# Side-chain changes in a minibinder against a bacterial cytochrome c domain-containing protein

The target, a bacterial cytochrome c domain-containing protein: MLTKTAWAIVLGLGVMAYAPISFAAEGSGKANYDKLCASCHAADGKGNPAMTKAFGEKALNIVSKETAAKKDDEMLKVIVDGRGKMPASGKSLSKQEQTQVLQYMRSLAK

The starting binder, 79 residues long: SAAERFEREMRAELADFFPPDELPDDIRAKLEIFVQIYAAIENDPDIEDPEERREALEVVREVLKEILRKGLAKELANQ

The predicted pose of the binder on its target:
């Protein structure tokens, strides 16, 4: 008599298979890097080859040993204020977003 | 200035798709970045060779055009 309702409840547990929370917020470092940085530095941080004639290959490479050796505060200042031909691309970001972009950039150097 | 003309030309490429005040955030951010780069190269005192400056500015224009073309395709596909 109650068998029809019992199987419907079991199917409801499939919702707990966990729409994994795909986060714009979790990816905010990557999302902001892609929006503000990747056009020149590329998705892998090695530099957009199409920009090499304008800037030289080394200037666009942010995963080099030279860049990895720079302190986080120095890199944050460059992201926020710009330097030379690099614009102040991170100025519109919150301090947390700026840190997340830097952390993402560093992860590309692994 | 040449950077102001560059911005106007790039915005003209977008004008058929968006009002000037209503660019998608990704497209607007990339445009603003490249206009700043264009101005920095235009005004760079360390570039002594005018041909070197012209070639660098052309690279910036060509790269931005391709980025905007791809960005427009993406925005329109998402609508």
């Amino acid at each position: 008599m109650l068998t029809k309702t019992a199987w419907a409840i079991v199917l409801g547990l499939g919702v707990m298979a966990y729409a994994p929370i795909s986060f714009a917020a979790e990816g905010s470092g990557k999302a902001n890097y892609d929006k503000l940085c990747a056009s020149c530095h590329a998705a892998d941080g090695k530099g957009n080859p199409a920009m090499t004639k304008a800037f030289g290959e080394k200037a666009l490479n942010i995963v080099s040993k030279e860049t990895a050796a720079k302190k986080d505060d120095e890199m944050l200042k460059v992201i926020v204020d710009g330097r030379g031909k690099m614009p102040a691309s991170g100025k519109s970001l919150s301090k947390q977003e700026q840190t997340q972009v830097l952390q993402y950039m560093r992860s590309l150097a692994k | 200035s040449a950077a102001e003309r560059f911005e106007r030309e790039m915005r003209a490429e977008l004008a058929d798709f968006f009002p000037p005040d209503e660019l998608p955030d990704d497209i607007r951010a990339k445009l603003e970045i490249f206009v700043q780069i264009y101005a920095a190269i235009e005004n760079d005192p360390d570039i002594e060779d005018p041909e070197e400056r012209r070639e660098a500015l052309e690279v910036v224009r060509e790269v931005l055009k391709e980025i905007l073309r791809k960005g427009l395709a993406k925005e329109l596909a998402n609508q």

The site comprised the target's helical residues Asp34, Lys35, Leu36, Ser39, Cys40, Ala50, Met51, Ala54 and Phe55, together with its loop residues Asn48, Lys85, Pro87, Ala88 and Ser89. The binder met this surface with its second and third helices and the loop between them.

All structures and binding changes described here came from computation, and none was observed experimentally. Each step altered the baseline, meaning the best binder so far, and was compared with it.

## 1. Asp25→Ser and Ile33→Leu

With Asp25→Ser and Ile33→Leu in the second helix, predicted affinity decreased. Asp25 had formed a salt bridge with target Lys35, which the short, neutral serine only grazed. Leucine kept isoleucine's contact with target Leu36 and added Pro87, but binder Phe34 slipped off target Cys40 and Met51. The lost charge pair was a plausible cause, although neither substitution was tested alone. The pair was discarded.

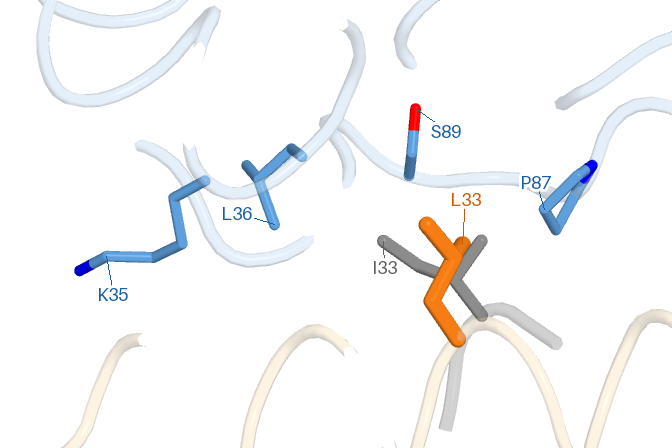
Ile33→Leu beside target Lys35, Leu36, Pro87 and Ser89, with the old side chain gray, the new one orange and target residues blue. These views use one predicted model apiece and draw its polar contacts as dashes; only those that persist from model to model count as bonds in the text.

## 2. Asp44→Asn

Asp44→Asn, in the binder's loop, lowered computed binding. Aspartate had made a salt bridge with target Lys85, whereas asparagine hardly reached it. Because the two side chains are nearly the same size, the missing negative charge was the likely reason. Asp44 stayed.

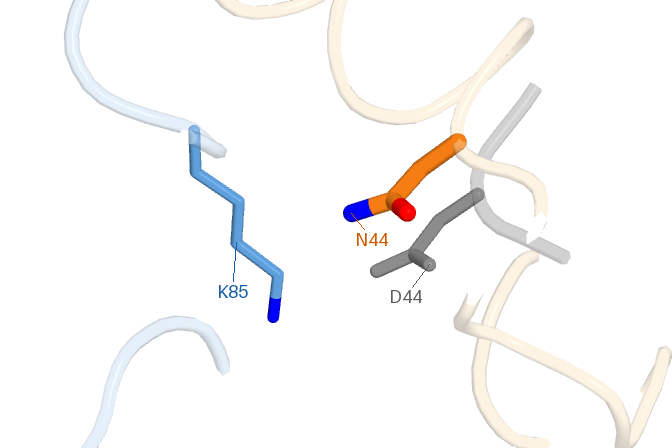
Asp44→Asn beside target Lys85.

## 3. Ala40→Arg

After Ala40→Arg in the second helix, predicted affinity was essentially unchanged. Alanine had rested against target Lys85. Arginine extended that packing to target Met86 and Pro87 and hydrogen-bonded to the backbone of Asp81 and Gly84. The cost of immobilizing and partly desolvating a long, charged side chain may have offset these gains. The substitution was not kept.

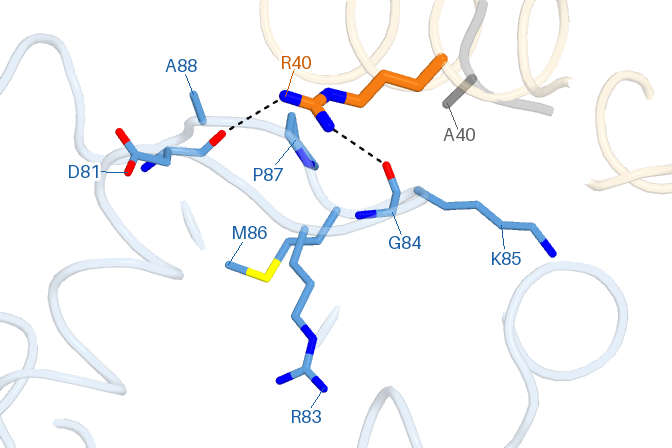
Ala40→Arg with target Asp81 and the stretch from Arg83 to Ala88.

## 4. Val63→Met

Computed binding went down with Val63→Met in the third helix. Valine had sat against target Ala50 and Met51; methionine exchanged Ala50 for Ser39 and Asn48. Meanwhile, binder Phe34 lost touch with target Cys40 and Met51, suggesting that the longer side chain disturbed the packing nearby. Valine was retained.

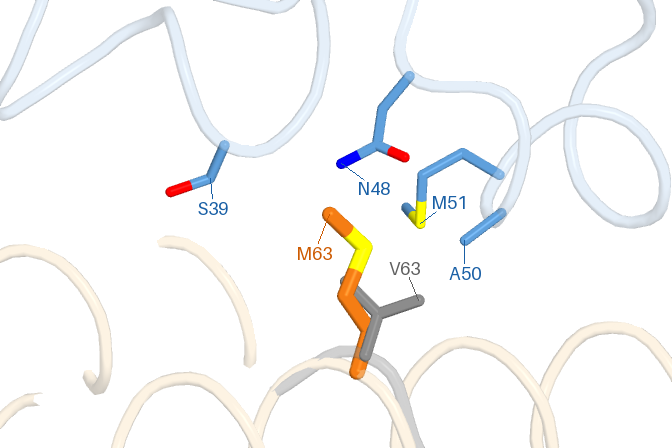
Val63→Met among target Ser39, Asn48, Ala50 and Met51.

## 5. Phe34→Leu and Val59→Ile

Combining Phe34→Leu with Val59→Ile decreased predicted affinity sharply, and the complex could no longer be modelled reliably. In the second helix, Phe34 had covered target Ser39, Cys40 and Met51; in the third, Val59 had touched target Met51, Lys53 and Ala54. Both replacements were hydrophobic, so altered shape was the probable problem, though it could not be pinned on either one. Both were dropped.

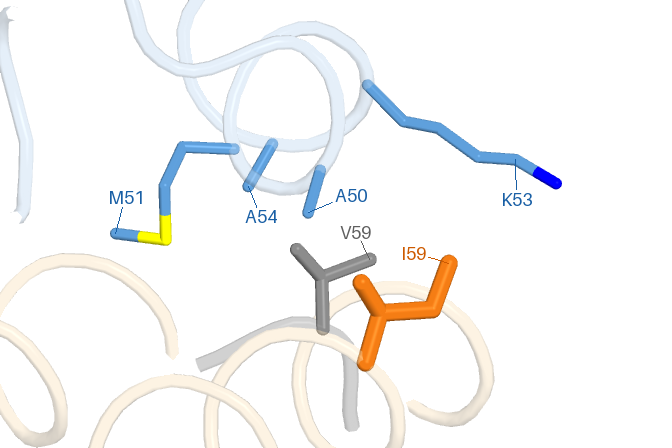
Val59→Ile near target Ala50, Met51, Lys53 and Ala54.

## 6. Phe34→Ile and Ile37→Pro

Phe34→Ile together with Ile37→Pro sent computed binding far down, leaving no dependable model of the complex. The pair removed the ring facing target Ser39, Cys40 and Met51, as well as the side chain lying on target Phe55 and Pro87. Proline also lacks a backbone amide hydrogen and may have distorted the second helix. Either change could have been responsible, and neither was kept.

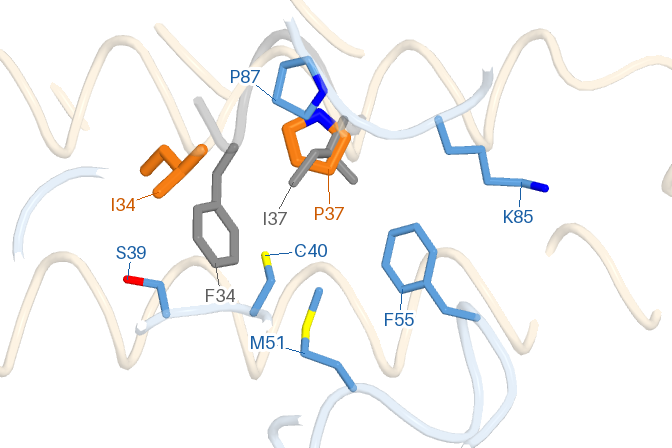
Phe34→Ile and Ile37→Pro laid onto the earlier design's pose, with target Ser39, Cys40, Met51, Phe55, Lys85 and Pro87.

## 7. Phe34→Arg

Phe34→Arg on its own caused a large decrease in predicted affinity. No trustworthy binding arrangement emerged once a charged side chain replaced the ring against target Ser39, Cys40 and Met51. Read alongside the leucine and isoleucine variants, this suggested that the patch preferred a broad aromatic surface. Phe34 remained.

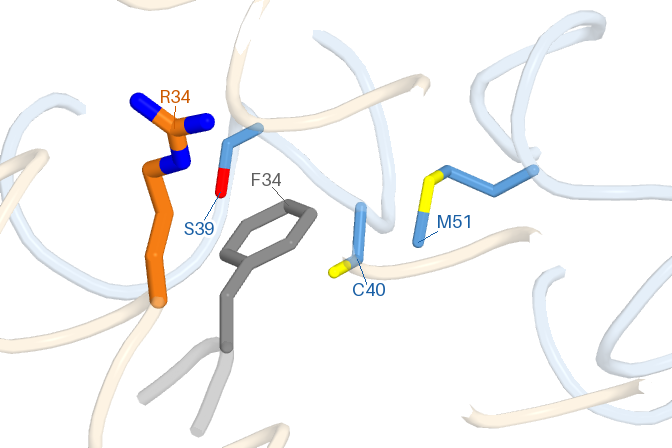
Phe34→Arg facing target Ser39, Cys40 and Met51.

## 8. Ala40→Ser and Val63→Met

When Ala40→Ser accompanied Val63→Met, computed binding dropped steeply and the binder's placement became uncertain. Methionine alone, replacing the valine on target Ala50 and Met51, had done less harm, so serine apparently added to the damage. It favors helices less than either alanine or arginine, which may have mattered beside target Lys85. The baseline stood.

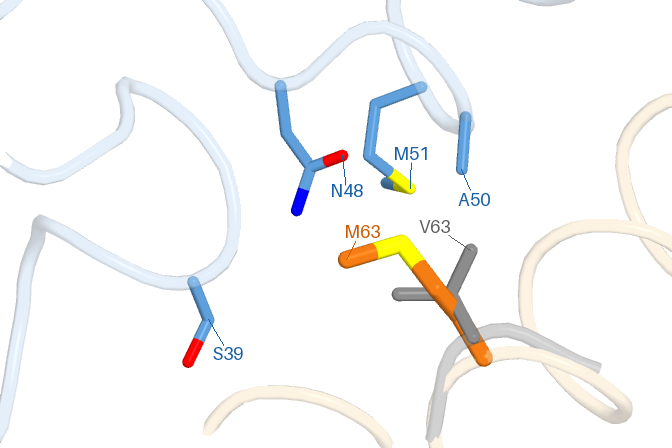
Val63→Met with target Ser39, Asn48, Ala50 and Met51.

## 9. Ile41→Glu and Glu55→Asp

Predicted affinity decreased greatly with Ile41→Glu and Glu55→Asp, and the complex lacked a reliable model. Ile41, in the second helix, had packed against target Lys85, while Glu55, in the third, only brushed target Lys53. Glutamate might seem a natural partner for lysine, but the isoleucine contact had been nonpolar, and a charge there may have been poorly accommodated. Aspartate could also have weakened the third helix. The pair was set aside.

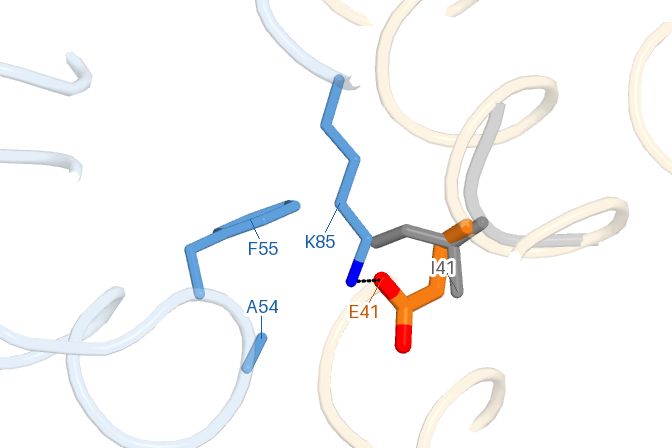
Ile41→Glu near target Ala54, Phe55 and Lys85.

## 10. Lys30→Gly

Lys30→Gly, in the second helix, brought computed binding down markedly. Lysine had hydrogen-bonded to the backbone of target Asp34 and Lys35, whereas glycine made no lasting contact. The loss probably reflected the missing anchor, perhaps compounded by glycine's tendency to loosen helices. Lys30 was preserved.

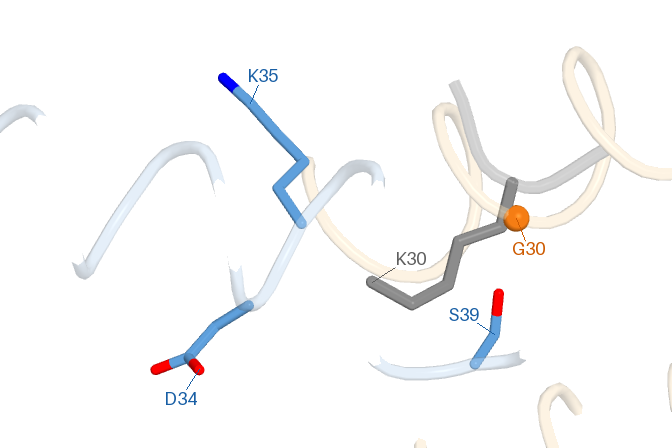
Lys30→Gly beside target Asp34, Lys35 and Ser39.

## 11. Ala29→Gly and Ala56→Gln

The pairing of Ala29→Gly and Ala56→Gln decreased predicted affinity. Glycine gave up alanine's packing against target Lys35. In the third helix, glutamine kept the contact with target Ala54 and added hydrogen bonds to that residue's backbone and to target Lys85. A glycine in the second helix may have outweighed those gains, but the two effects were not separated. Neither substitution was adopted.

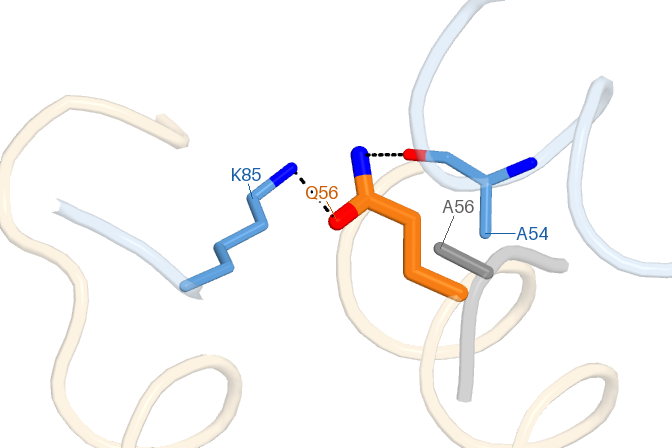
Ala56→Gln with target Ala54 and Lys85.

## 12. Ile33→His and Ala56→Ile

With Ile33→His and Ala56→Ile, computed binding went down severely, and no credible complex was obtained. Histidine put a polar ring where isoleucine had met target Leu36, while isoleucine put branched bulk where alanine had met target Ala54. Either could have spoiled the fit, and both were abandoned.

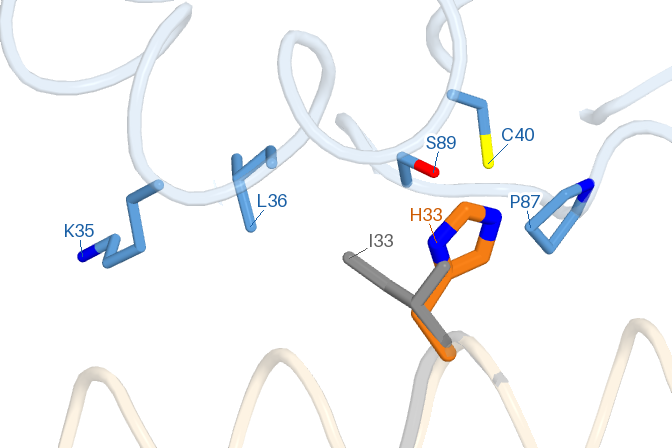
Ile33→His laid onto the earlier design's pose, with target Lys35, Leu36, Cys40, Pro87 and Ser89.

## 13. Ile37→Phe

Ile37→Phe increased predicted affinity. Isoleucine had touched target Phe55 and Pro87; the larger ring spanned target Met51, Phe55 and Lys85. Binder Ala56 and Val60 also came to rest on target Phe55, although binder Phe34 let go of target Met51. The ring probably filled this hydrophobic region more completely, and the variant became the baseline.

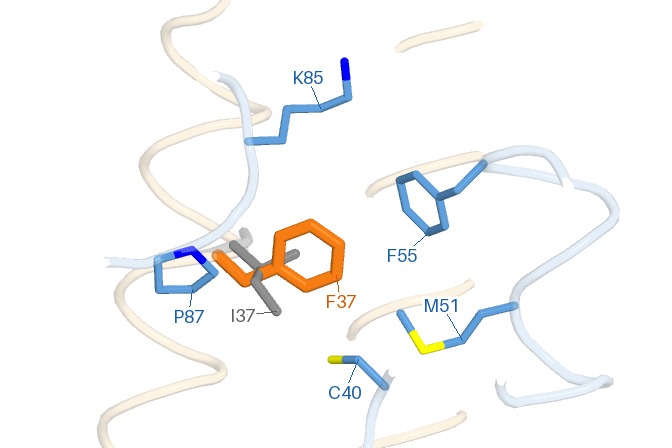
Ile37→Phe among target Cys40, Met51, Phe55, Lys85 and Pro87.

## 14. Ile41→Val and Ile67→Val

Computed binding went up with Ile41→Val and Ile67→Val. Each valine kept its predecessor's partners: target Phe55 and Lys85 for position 41, and target Ser39 for position 67 in the third helix. Binder Asp44 added packing against target Lys85, while binder Val59 left target Met51. These small shifts did not clearly explain the gain or show which substitution produced it. Both were carried forward.

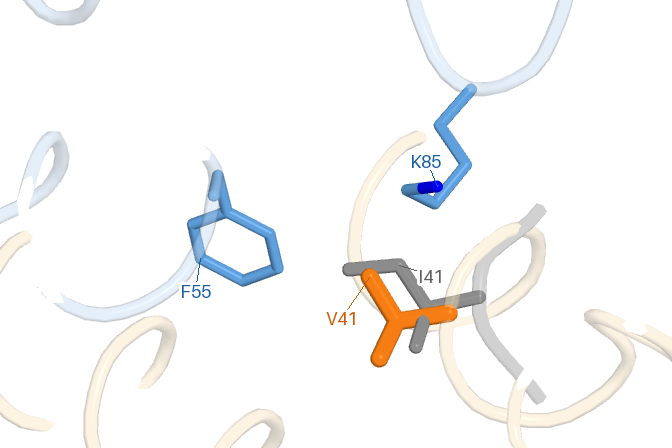
Ile41→Val against target Phe55 and Lys85.

## 15. Ala56→Lys

On introducing Ala56→Lys, predicted affinity increased. Lysine maintained alanine's contact with target Phe55 and added a hydrogen bond to the backbone of target Ala54. Its flexible hydrocarbon stem and polar tip seemed suited to this double role. Glutamine had made a similar bond in step 11, but on an earlier baseline and with Gly29 present. Lys56 joined the baseline.

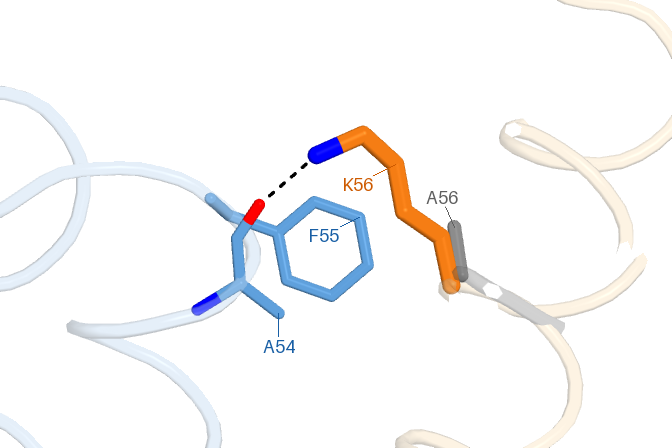
Ala56→Lys with target Ala54 and Phe55.

## 16. Asp44→Met

Computed binding went down after Asp44→Met. Methionine packed against target Gly84 and Lys85 but could not reproduce aspartate's salt bridge to the latter. As with asparagine, removing the charge was the likely cause, and the extra packing did not compensate. Asp44 was kept.

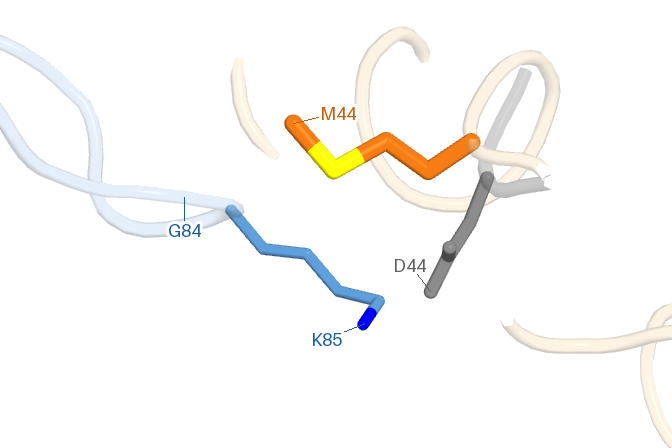
Asp44→Met beside target Gly84 and Lys85.

## The resulting design

The best design was the baseline from step 15, carrying Ile37→Phe, Ile41→Val, Ala56→Lys and Ile67→Val. Its predicted affinity was far above that of the starting binder, and its interface was modelled with confidence.

Its sequence: SAAERFEREMRAELADFFPPDELPDDIRAKLEIFVQFYAAVENDPDIEDPEERREKLEVVREVLKEVLRKGLAKELANQ

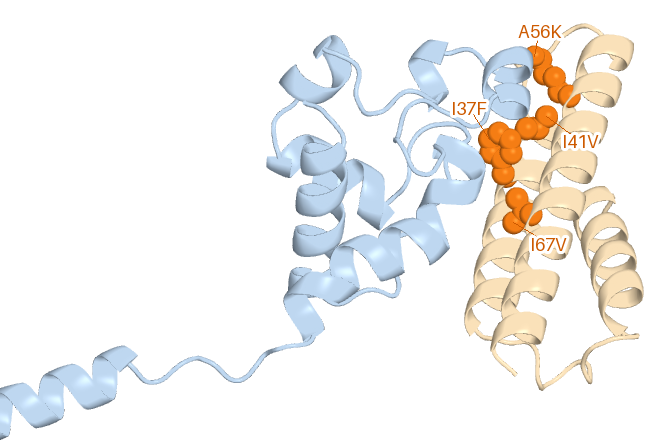
The whole final complex, with the target pale blue, the binder pale orange and the side chains that differ from the start as orange spheres.

## What this target wants from a binder

The predictions favored an aromatic center, with binder Phe34 on target Ser39 and Cys40, and binder Phe37 across target Met51, Phe55, Lys85 and Pro87. Around it they favored compact nonpolar side chains: Ile33 against target Leu36, and valines at binder positions 41, 59, 63 and 67, though only position 63 among these was tested alone.

At the edges, they favored binder Lys30 and Lys56 for hydrogen bonds to the target backbone, and a negative charge at binder position 44 for target Lys85. The pairing of binder Asp25 with target Lys35 also appeared worth keeping, on less direct evidence.

They disfavored replacing the binder's Phe34 ring, neutralizing Asp44 or lengthening Val63 to methionine. Variants with glycine or proline in the second helix, or with polar residues at binder positions 33 and 41, also fared poorly, mostly in combination with other changes. Additional contacts alone were no guarantee of higher predicted affinity.